# Fitting an antibody to the lysine-rich face of PhnA

A methionine sits midway along a lysine-rich loop of the bacterial protein PhnA. That loop and the neighbouring strands form the site for our binder, an antibody Fv. All structures and binding effects here are inferred by computation, not observed.

Target: MEPRDASGHILQDGDSVTLAKDLKVKGMPKVLKRGETLKNIKVESDTSIECKIGKSTISVIAAFVKKKK

Starting design: VH: QVQLQQSGAELVRPGASVTLSCKASGYSIIGSAVHWVKQTPVHGLEWIGTIVIIYGLTAYNQKFKGKAILTAGKSSSTAYMELRSLTSEDSAVYYCTGKAGEEIYWGQGTLVTVSA VL: DVVMTQTPLSLPVSLGDQASISCRSSQSLLDDDGDNQLHWYLQKPGQSPNLLIYKASNRASGVPDRFSGSGSGTDFTLKISRVEAEDLGVYFCSQTFELPLTFGGGTKLEIK

Here is the predicted structure of the unmutated complex.
């Protein structure tokens, strides 16, 4: 089963995503705030994706991101 | 009244694993990022990683990916960090830190000593 | 990675002196909201870091007004107008603009 974004769109390796707009989280680094793009993702599991930013690796539940066109 | 209370000092053998805890009180851990930081005299303060429960998000400094595993318990308001395959390089003071409102709070630190 | 460079490494002072600590980042820390994601901490001996200044210039709760932060973009300054004994310790700047989060190397404020 492939992971689906907050709107139900299938996420695939190479996609770009943004974090879901309606969730407000205190103490987020600027690069992870609303409106920022995570590029060139990798599918990690049927519910999660992974993204590298410089010398950092981010994993997030797919249902909490939105696929960018 | 905001507090991050960390677990006590650890004396462990090389090759073992240890799990450190960081319990939040006075604010909601669910809506906040929790960061983990290593302090040594040689390298100073180094960011290990961040956990954000509401997104199921973990972010790791590449240097510590595979060494550190971040988890959390919503109902217990506690963040956890497992340090795996310990070596003398892992001996340090480890902090958790988080934000409540505009203020940034740090736990008191946990000393980990890895000794044969 | 954003490199945070603090100067000086050691700052000997007499009580009552003004002190000034510099923090320089390898890239701008000014975000789209107009906030500099740069923070100052004091770590007293045997203690964890304690927040002094957030977003370059805002004093944290309970921090005396003799502490002030200034600067924008890549160059930031922490000033102490009249040093008191309780101000002694190691000062760190940190950035929360980009991952990995990074810290300055520290400035030890000590009595001459």
């Amino acid at each position: 089963m492939e992971p689906r974004d907050a709107s139900g769109h299938i996420l695939q390796d190479g996609d770009s995503v943004t974090l879901a707009k309606d969730l407000k989280v205190k103490g987020m680094p600027k690069v992870l705030k609303r409106g920022e793009t995570l590029k060139n993702i990798k599918v990690e599991s049927d519910t999660s994706i992974e993204c590298k930013i410089g010398k950092s690796t981010i994993s997030v539940i797919a249902a909490f991101v939105k696929k960018k066109k | 009244q905001v507090q991050l209370q960390q677990s006590g000092a650890e004396l462990v053998r090389p090759g073992a694993s240890v799990t450190l805890s960081c319990k939040a009180s006075g604010y909601s851990i669910i809506g906040s990022a929790v960061h983990w930081v290593k302090q040594t005299p040689v390298h100073g303060l180094e960011w290990i990683g961040t956990i954000v429960i509401i997104y199921g998000l973990t972010a790791y400094n590449q240097k510590f990916k595979g060494k550190a595993i971040l988890t959390a318990g919503k109902s217990s308001s506690t963040a956890y960090m497992e340090l795996r395959s310990l070596t003398s390089e892992d001996s340090a003071v480890y902090y958790c830190t988080g934000k409540a409102g505009e203020e940034i709070y740090w736990g008191q630190g946990t000393l980990v000593t890895v000794s044969a | 990675d954003v490199v945070m460079t603090q100067t000086p490494l050691s700052l000997p002072v007499s009580l009552g002196d003004q002190a000034s600590i510099s923090c320089r980042s390898s890239q701008s820390l000014l975000d789209d909201d107009g906030d500099n994601q740069l923070h100052w901490y004091l770590q007293k001996p045997g203690q964890s870091p304690n927040l002094l200044i957030y977003k370059a210039s805002n004093r944290a709760s309970g921090v005396p007004d003799r502490f002030s932060g200034s600067g924008s973009g890549t160059d930031f300054t922490l000033k102490i107008s009249r040093v008191e004994a309780e101000d002694l310790g190691v000062y760190f700047c940190s950035q929360t603009f980009e991952l990995p989060l990074t810290f300055g190397g520290g400035t030890k404020l000590e009595i001459k």

Heavy-chain residues carry the prefix H:, light-chain residues L:, and target residues none. Numbering is sequential along each chain.

At the start, CDR-H1 hydrogen-bonds to the loop backbone at K26 and G27. CDR-H2 covers a hydrophobic patch that includes L23, V25 and the methionine, M28, while H:T58 and H:Y60 pair with the strand at S59 and T57. CDR-L3 lies against P29 and K30. Each variant is built on, and compared with, the best so far, called the working design.

## 1. H:K99Q

Q: What happens when this CDR-H3 lysine becomes glutamine?

A: Predicted affinity is higher, and the variant becomes the working design. Both side chains rest against K26 and G27, but glutamine adds a hydrogen bond to the G27 backbone. Elsewhere, L:D32 gains a salt bridge with K30. A neutral amide plausibly suits this spot because it can reach the backbone without adding charge beside K26.

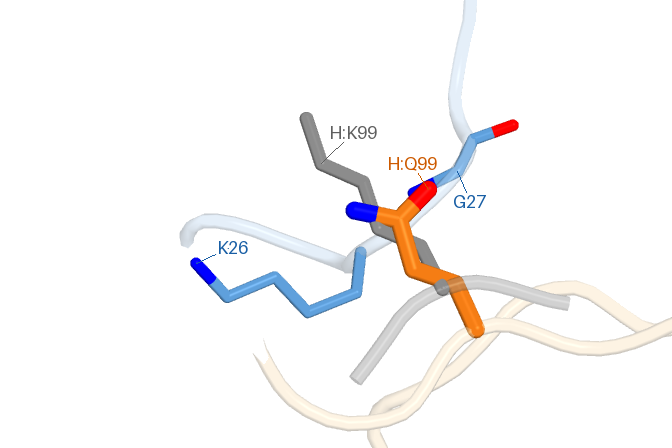
H:K99Q beside K26 and G27, with the old side chain gray, the new one orange and target residues blue. Only one of the repeated predictions is pictured each time, with dashes for its possible hydrogen bonds; only those that persist from model to model count as bonds in the text.

## 2. L:D32L and L:F97Y

Q: How do a leucine in CDR-L1 and a tyrosine in CDR-L3 fare together?

A: They rank about level with the working design, which stays. Leucine gives up the aspartate's salt bridge with K30 but also removes a negative charge near E36, so the effects may cancel. Tyrosine still leans on K30, though without the backbone hydrogen bond, and H:Q99 loses its bond to G27.

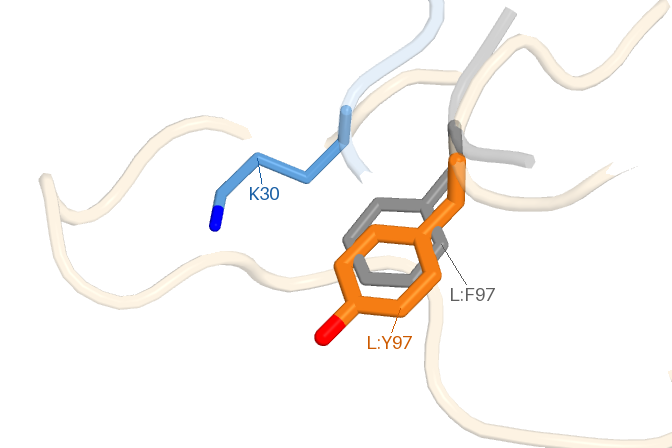
L:F97Y next to K30.

## 3. L:F97Y and L:L101I

Q: What if that tyrosine is paired with an isoleucine further along CDR-L3?

A: Predicted affinity is essentially unchanged, and neither change is kept. Tyrosine preserves both the packing and the backbone bond with K30, suggesting that either ring will serve. Neither L:L101 nor its replacement holds a steady target contact, and L:L99 slips off S56.

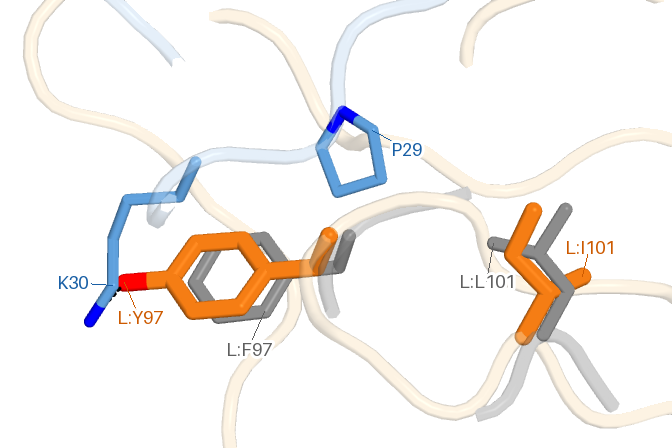
L:F97Y and L:L101I with P29 and K30.

## 4. H:Y55T and L:L99Y

Q: What follows from a smaller side chain in CDR-H2 and a larger one in CDR-L3?

A: The variant ranks far worse and is dropped. H:Y55 had covered L19, L23, V25 and F64 and bonded to nearby backbone, while L:L99 sat against P29, S56 and I58. No reliable arrangement of the new complex emerges, so lost coverage and crowding are only possible explanations.

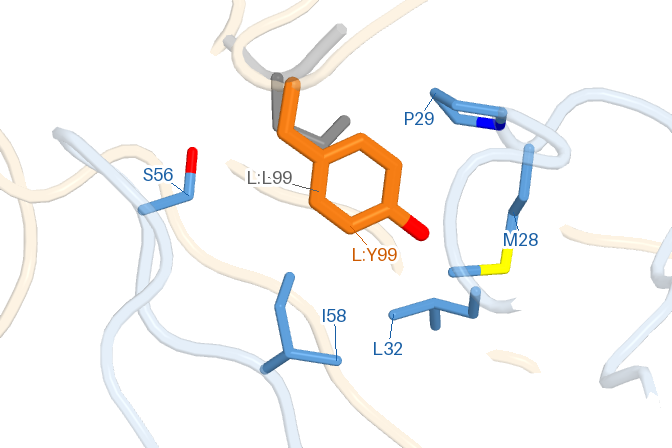
L:L99Y among M28, P29, L32, S56 and I58.

## 5. H:Y55W, H:A59H and H:Q99L

Q: How does the complex take tryptophan and histidine in CDR-H2, plus leucine in CDR-H3?

A: The trio is predicted to destabilize the complex severely and is discarded. Tryptophan lacks the tyrosine's hydroxyl, histidine adds bulk where alanine just grazed T57 and I58, and leucine has no amide to offer G27. The binder's placement is too uncertain to show which matters.

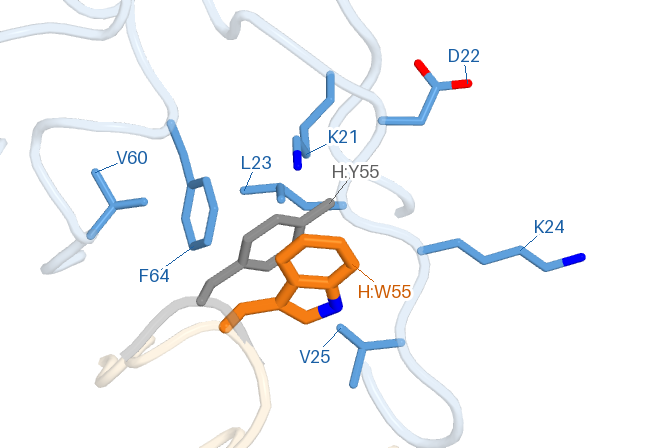
H:Y55W amid target residues including K21, L23, V25 and F64.

## 6. L:T96I

Q: Does swapping threonine for isoleucine in CDR-L3 make a difference?

A: The variant performs much the same in silico, so threonine stays. It only brushes P29, and isoleucine only brushes M28, P29 and K30. The extra hydrophobic surface apparently finds little to cover.

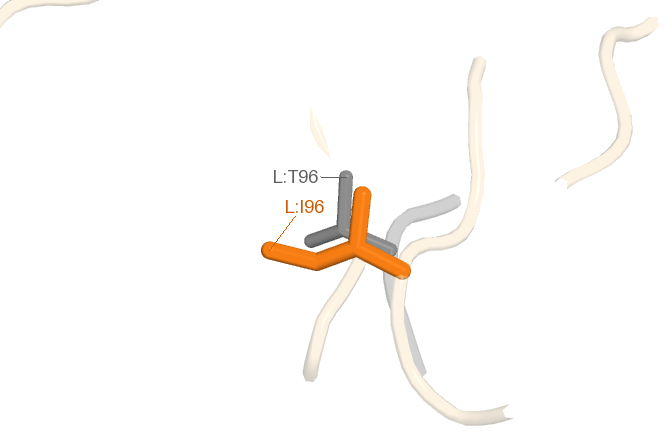
L:T96I, with no target residue near enough to draw.

## 7. H:I54L and H:G56I

Q: What comes of changing both neighbours of H:Y55 in CDR-H2?

A: Predicted affinity is lower, and the working design stands. Leucine gives up the packing of H:I54 on L23 and merely grazes F64. The new H:I56 settles on I61, and H:A59 on I58, but H:G31 loses its backbone bond to K26, H:Y55 leaves L19 and H:Q99 stops packing on G27. Reshaping this turn may shift the heavy chain's seating.

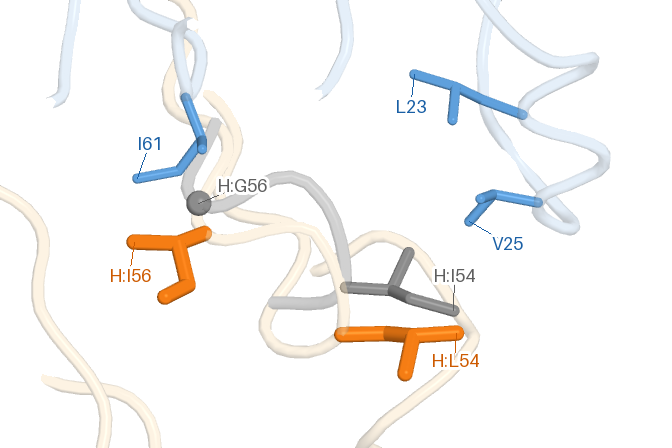
H:G56I and H:I54L with L23, V25 and I61.

## 8. H:G31Y and L:D32M

Q: What do tyrosine in CDR-H1 and methionine in CDR-L1 do?

A: Predicted binding holds about steady, and the pair is set aside. H:Y31 bonds to K26 just as glycine did, through the backbone, which needs no particular side chain. Methionine, like leucine before it, sheds both the K30 salt bridge and the like charge near E36.

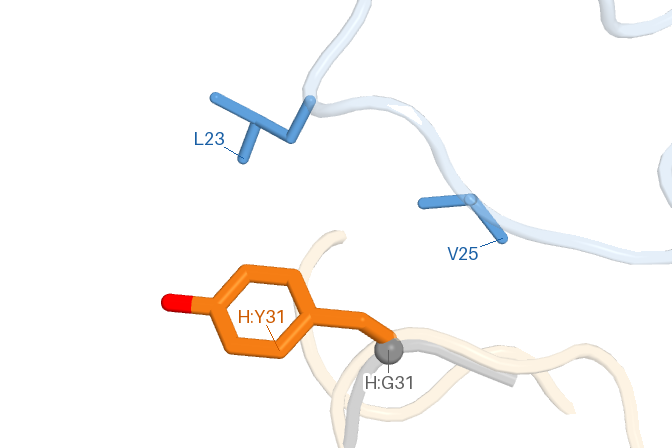
H:G31Y near L23 and V25.

## 9. H:I54T and H:L57Y

Q: How does CDR-H2 respond to a threonine and a second tyrosine?

A: This variant underperforms in silico and is not kept. H:Y57 adds M28 to the leucine's contacts with L32, I58 and V60, but the smaller, more polar H:T54 no longer packs on L23. Again the H:G31 bond to K26 and the H:Y55 contact with L19 disappear, and L:F97 also stops packing on K30. The resemblance to variant 7 points toward H:I54, though neither variant isolates it.

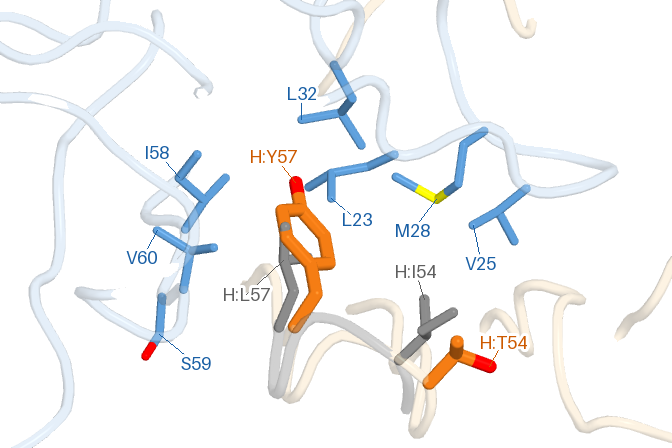
H:L57Y and H:I54T with target residues including L23, M28, L32 and I58.

## 10. H:G31Q, L:E98S and L:P100M

Q: What about glutamine in CDR-H1, with serine and methionine in CDR-L3?

A: The combination is predicted to boost binding, and all three changes enter the working design. L:M100 lies against K55, whereas proline only skimmed S56, and L:D1 gains a salt bridge with that lysine. Methionine may suit the hydrocarbon stem of K55, but the credit cannot be divided. H:Q31 keeps the backbone bond to K26, and L:S98 grazes P29 where glutamate had no lasting contact. The gain comes although H:H35 and H:Q99 lose their bonds to G27.

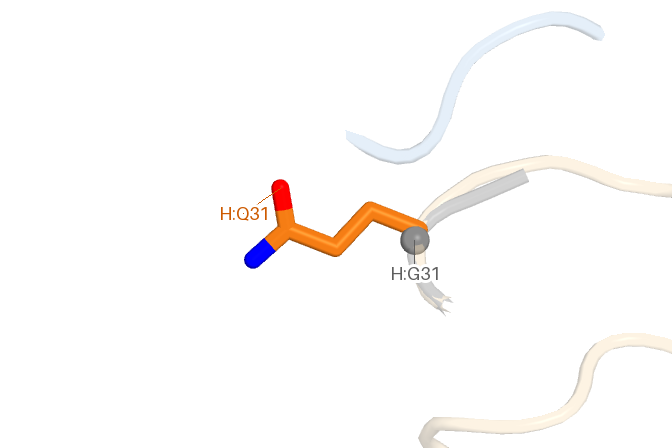
H:G31Q, with no target residue within drawing range.

## 11. H:Y55M, H:L57F and H:A59R

Q: What results from methionine, phenylalanine and arginine together in CDR-H2?

A: Predicted affinity is far lower, so none is retained. H:Y55 had spanned the patch from L19 to F64, H:L57 touched L32, I58 and V60, and H:A59 sat on I58. A long, charged arginine could fit poorly against I58, but with no dependable model of the complex this remains a guess.

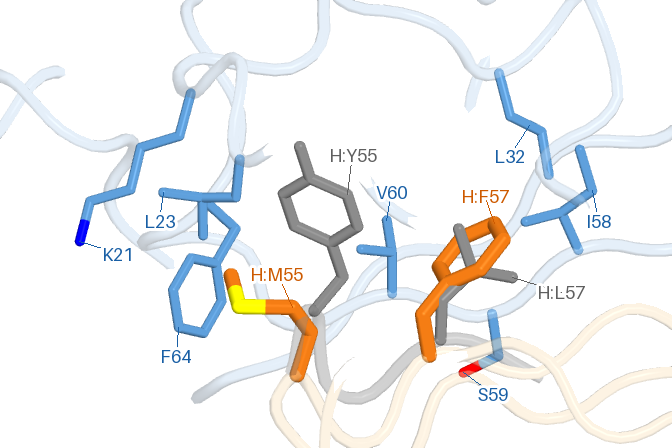
H:Y55M and H:L57F laid onto the earlier design's pose, with target residues including L23, L32, I58 and F64.

## 12. L:D32T and L:L99P

Q: How do threonine in CDR-L1 and proline in CDR-L3 compare?

A: They rank roughly even with the working design and are left out. Proline keeps the leucine's contacts with L32, I53 and I58 and trades S56 for V31, so a compact nonpolar residue seems sufficient. Threonine, like the aspartate at this stage, hardly reaches K30. Elsewhere, gains at L23 and K30 accompany the loss of the L:D1 salt bridge and of H:L57 packing on L32.

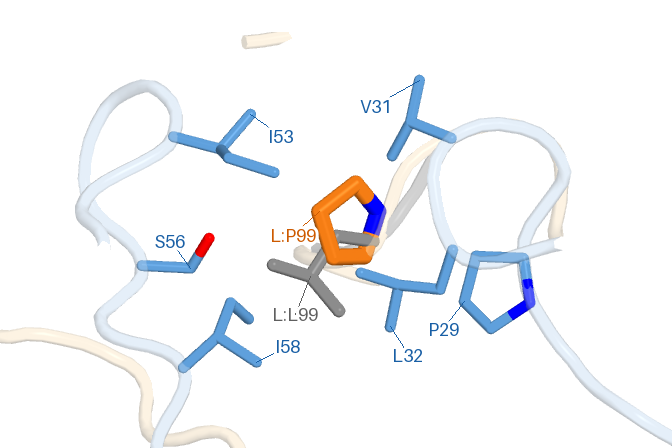
L:L99P among P29, V31, L32, I53, S56 and I58.

## 13. L:L99Y

Q: What does this CDR-L3 tyrosine do by itself?

A: It is predicted to diminish binding sharply, and leucine stays. The ring leaves L32 and I58, touches P29, V31, I53 and S56, and hydrogen-bonds to the backbone of I53 and G54. Meanwhile H:Q31 loses its bond to K26, H:I54 its packing on L23 and H:Y55 its bond to K21. Tyrosine is probably too bulky here, displacing the heavy chain. This change alone could account for variant 4.

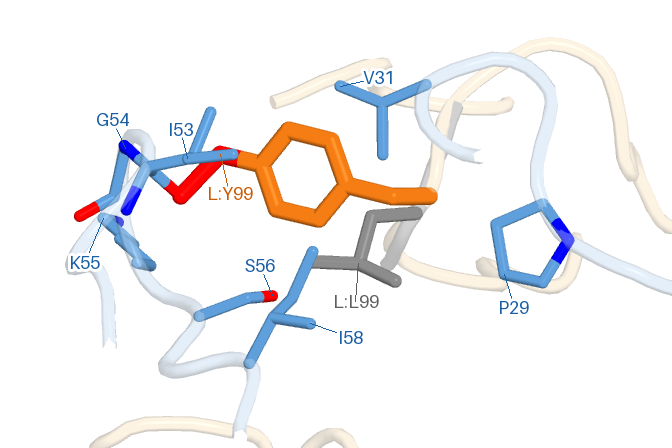
L:L99Y with target residues including P29, V31, I53, G54 and S56.

## 14. H:Y55V and H:Q99R

Q: What is the effect of valine in CDR-H2 with arginine in CDR-H3?

A: Predicted affinity barely moves, and the working design is unchanged. Valine retains only L23 and F64 from the tyrosine's broad footprint, arginine touches K26 but not G27, and H:Q31 loses its bond to K26. The contacts do not explain why so little is lost overall. The result does caution against calling H:Y55 essential or a positive charge in place of H:Q99 always harmful.

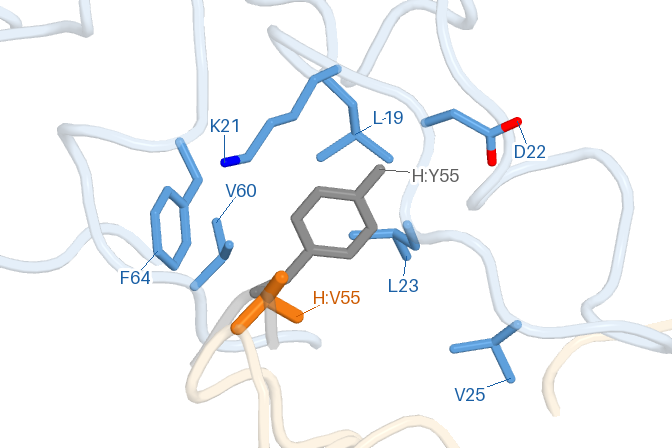
H:Y55V with target residues including L19, L23, V25 and F64.

## 15. H:G101D and L:L99I

Q: Where do aspartate in CDR-H3 and isoleucine in CDR-L3 leave the design?

A: The pair outperforms the working design in silico and is carried forward. Isoleucine nestles among V31, L32, I53 and I58, giving up S56. Aspartate, like glycine, scarcely touches K26, though its charge may complement that lysine. H:Q31 and H:Y55 gain bonds to the backbone of L23 and I61, and L:D31 meets K30, while H:L57 leaves L32. Either change could be responsible.

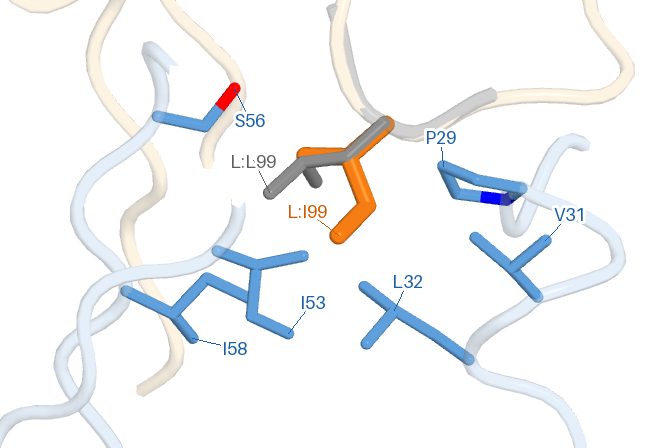
L:L99I among P29, V31, L32, I53, S56 and I58.

## 16. H:V52A and H:G56S

Q: What happens with alanine and serine in CDR-H2?

A: Together they are predicted to stabilize the complex, and both are kept. Alanine holds V25 but releases M28, which now packs against H:A33 and H:T50. Serine rests on I61, which glycine only skirted, and H:H35 regains its bond to G27. Trimming the valine may let M28 settle in, although the pair cannot be separated. H:Q31 and H:I54 lose contacts with L23, and H:Y55 its bond to K21.

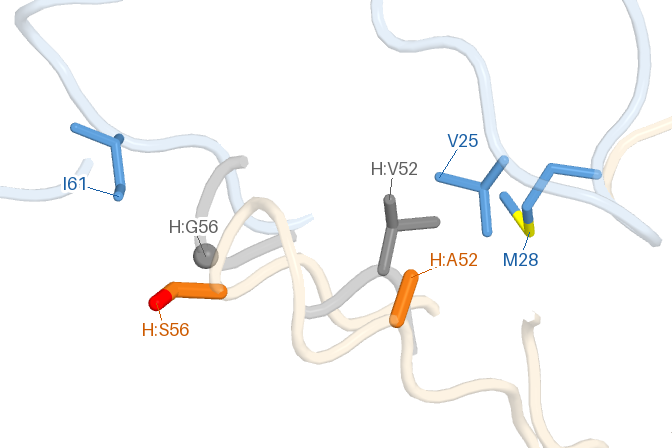
H:V52A and H:G56S with V25, M28 and I61.

## The resulting design

Variant 16 is the best overall, ranking far better than the start with a confidently predicted interface. It carries H:G31Q, H:V52A, H:G56S, H:K99Q, H:G101D, L:E98S, L:L99I and L:P100M.

Final design: VH: QVQLQQSGAELVRPGASVTLSCKASGYSIIQSAVHWVKQTPVHGLEWIGTIAIIYSLTAYNQKFKGKAILTAGKSSSTAYMELRSLTSEDSAVYYCTGQADEEIYWGQGTLVTVSA VL: DVVMTQTPLSLPVSLGDQASISCRSSQSLLDDDGDNQLHWYLQKPGQSPNLLIYKASNRASGVPDRFSGSGSGTDFTLKISRVEAEDLGVYFCSQTFSIMLTFGGGTKLEIK

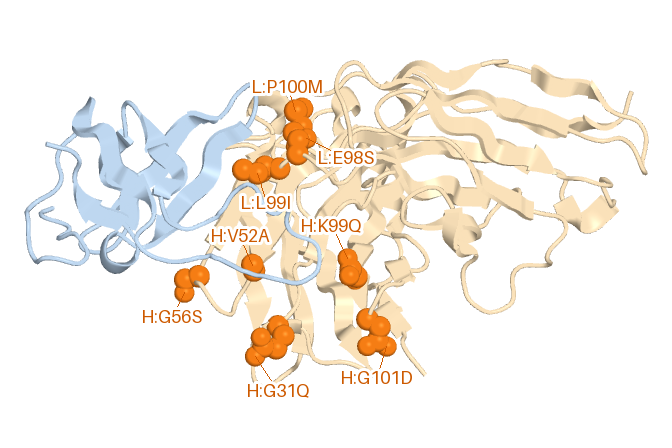
The whole final complex, with the target pale blue, the binder pale orange and side chains that differ from the start as orange spheres.

## What this target wants

The predictions favor a binder that pairs with exposed backbone: H:Q31 and H:A33 with K26, H:H35 with G27, and H:T58, H:Y60 and H:Q62 with S59, T57 and K55. Neutral H:Q99 beside G27 is the only improvement traced to a single change.

Over the hydrophobic surface, they favor small side chains at H:A52 and H:S56, with H:A33 and H:T50 cradling M28. H:Y55 covers L23, V25 and F64, although valine is tolerated in one pairing. H:L57 and H:A59 meet I58, and L:I99, beside P29, calls for a compact aliphatic residue.

Around the rim, the final model matches lysines with acids: H:D101 with K26, L:D31 and L:D33 with K30, and L:D32 with K33, though earlier replacements of L:D32 made little predicted difference. L:M100 lies along K55, and H:K65 pairs with E50.

The clearest thing to avoid is tyrosine in place of L:I99. Replacing H:I54 or enlarging H:A59 also accompanies lower predicted affinity, but only in combinations, so those warnings are less certain.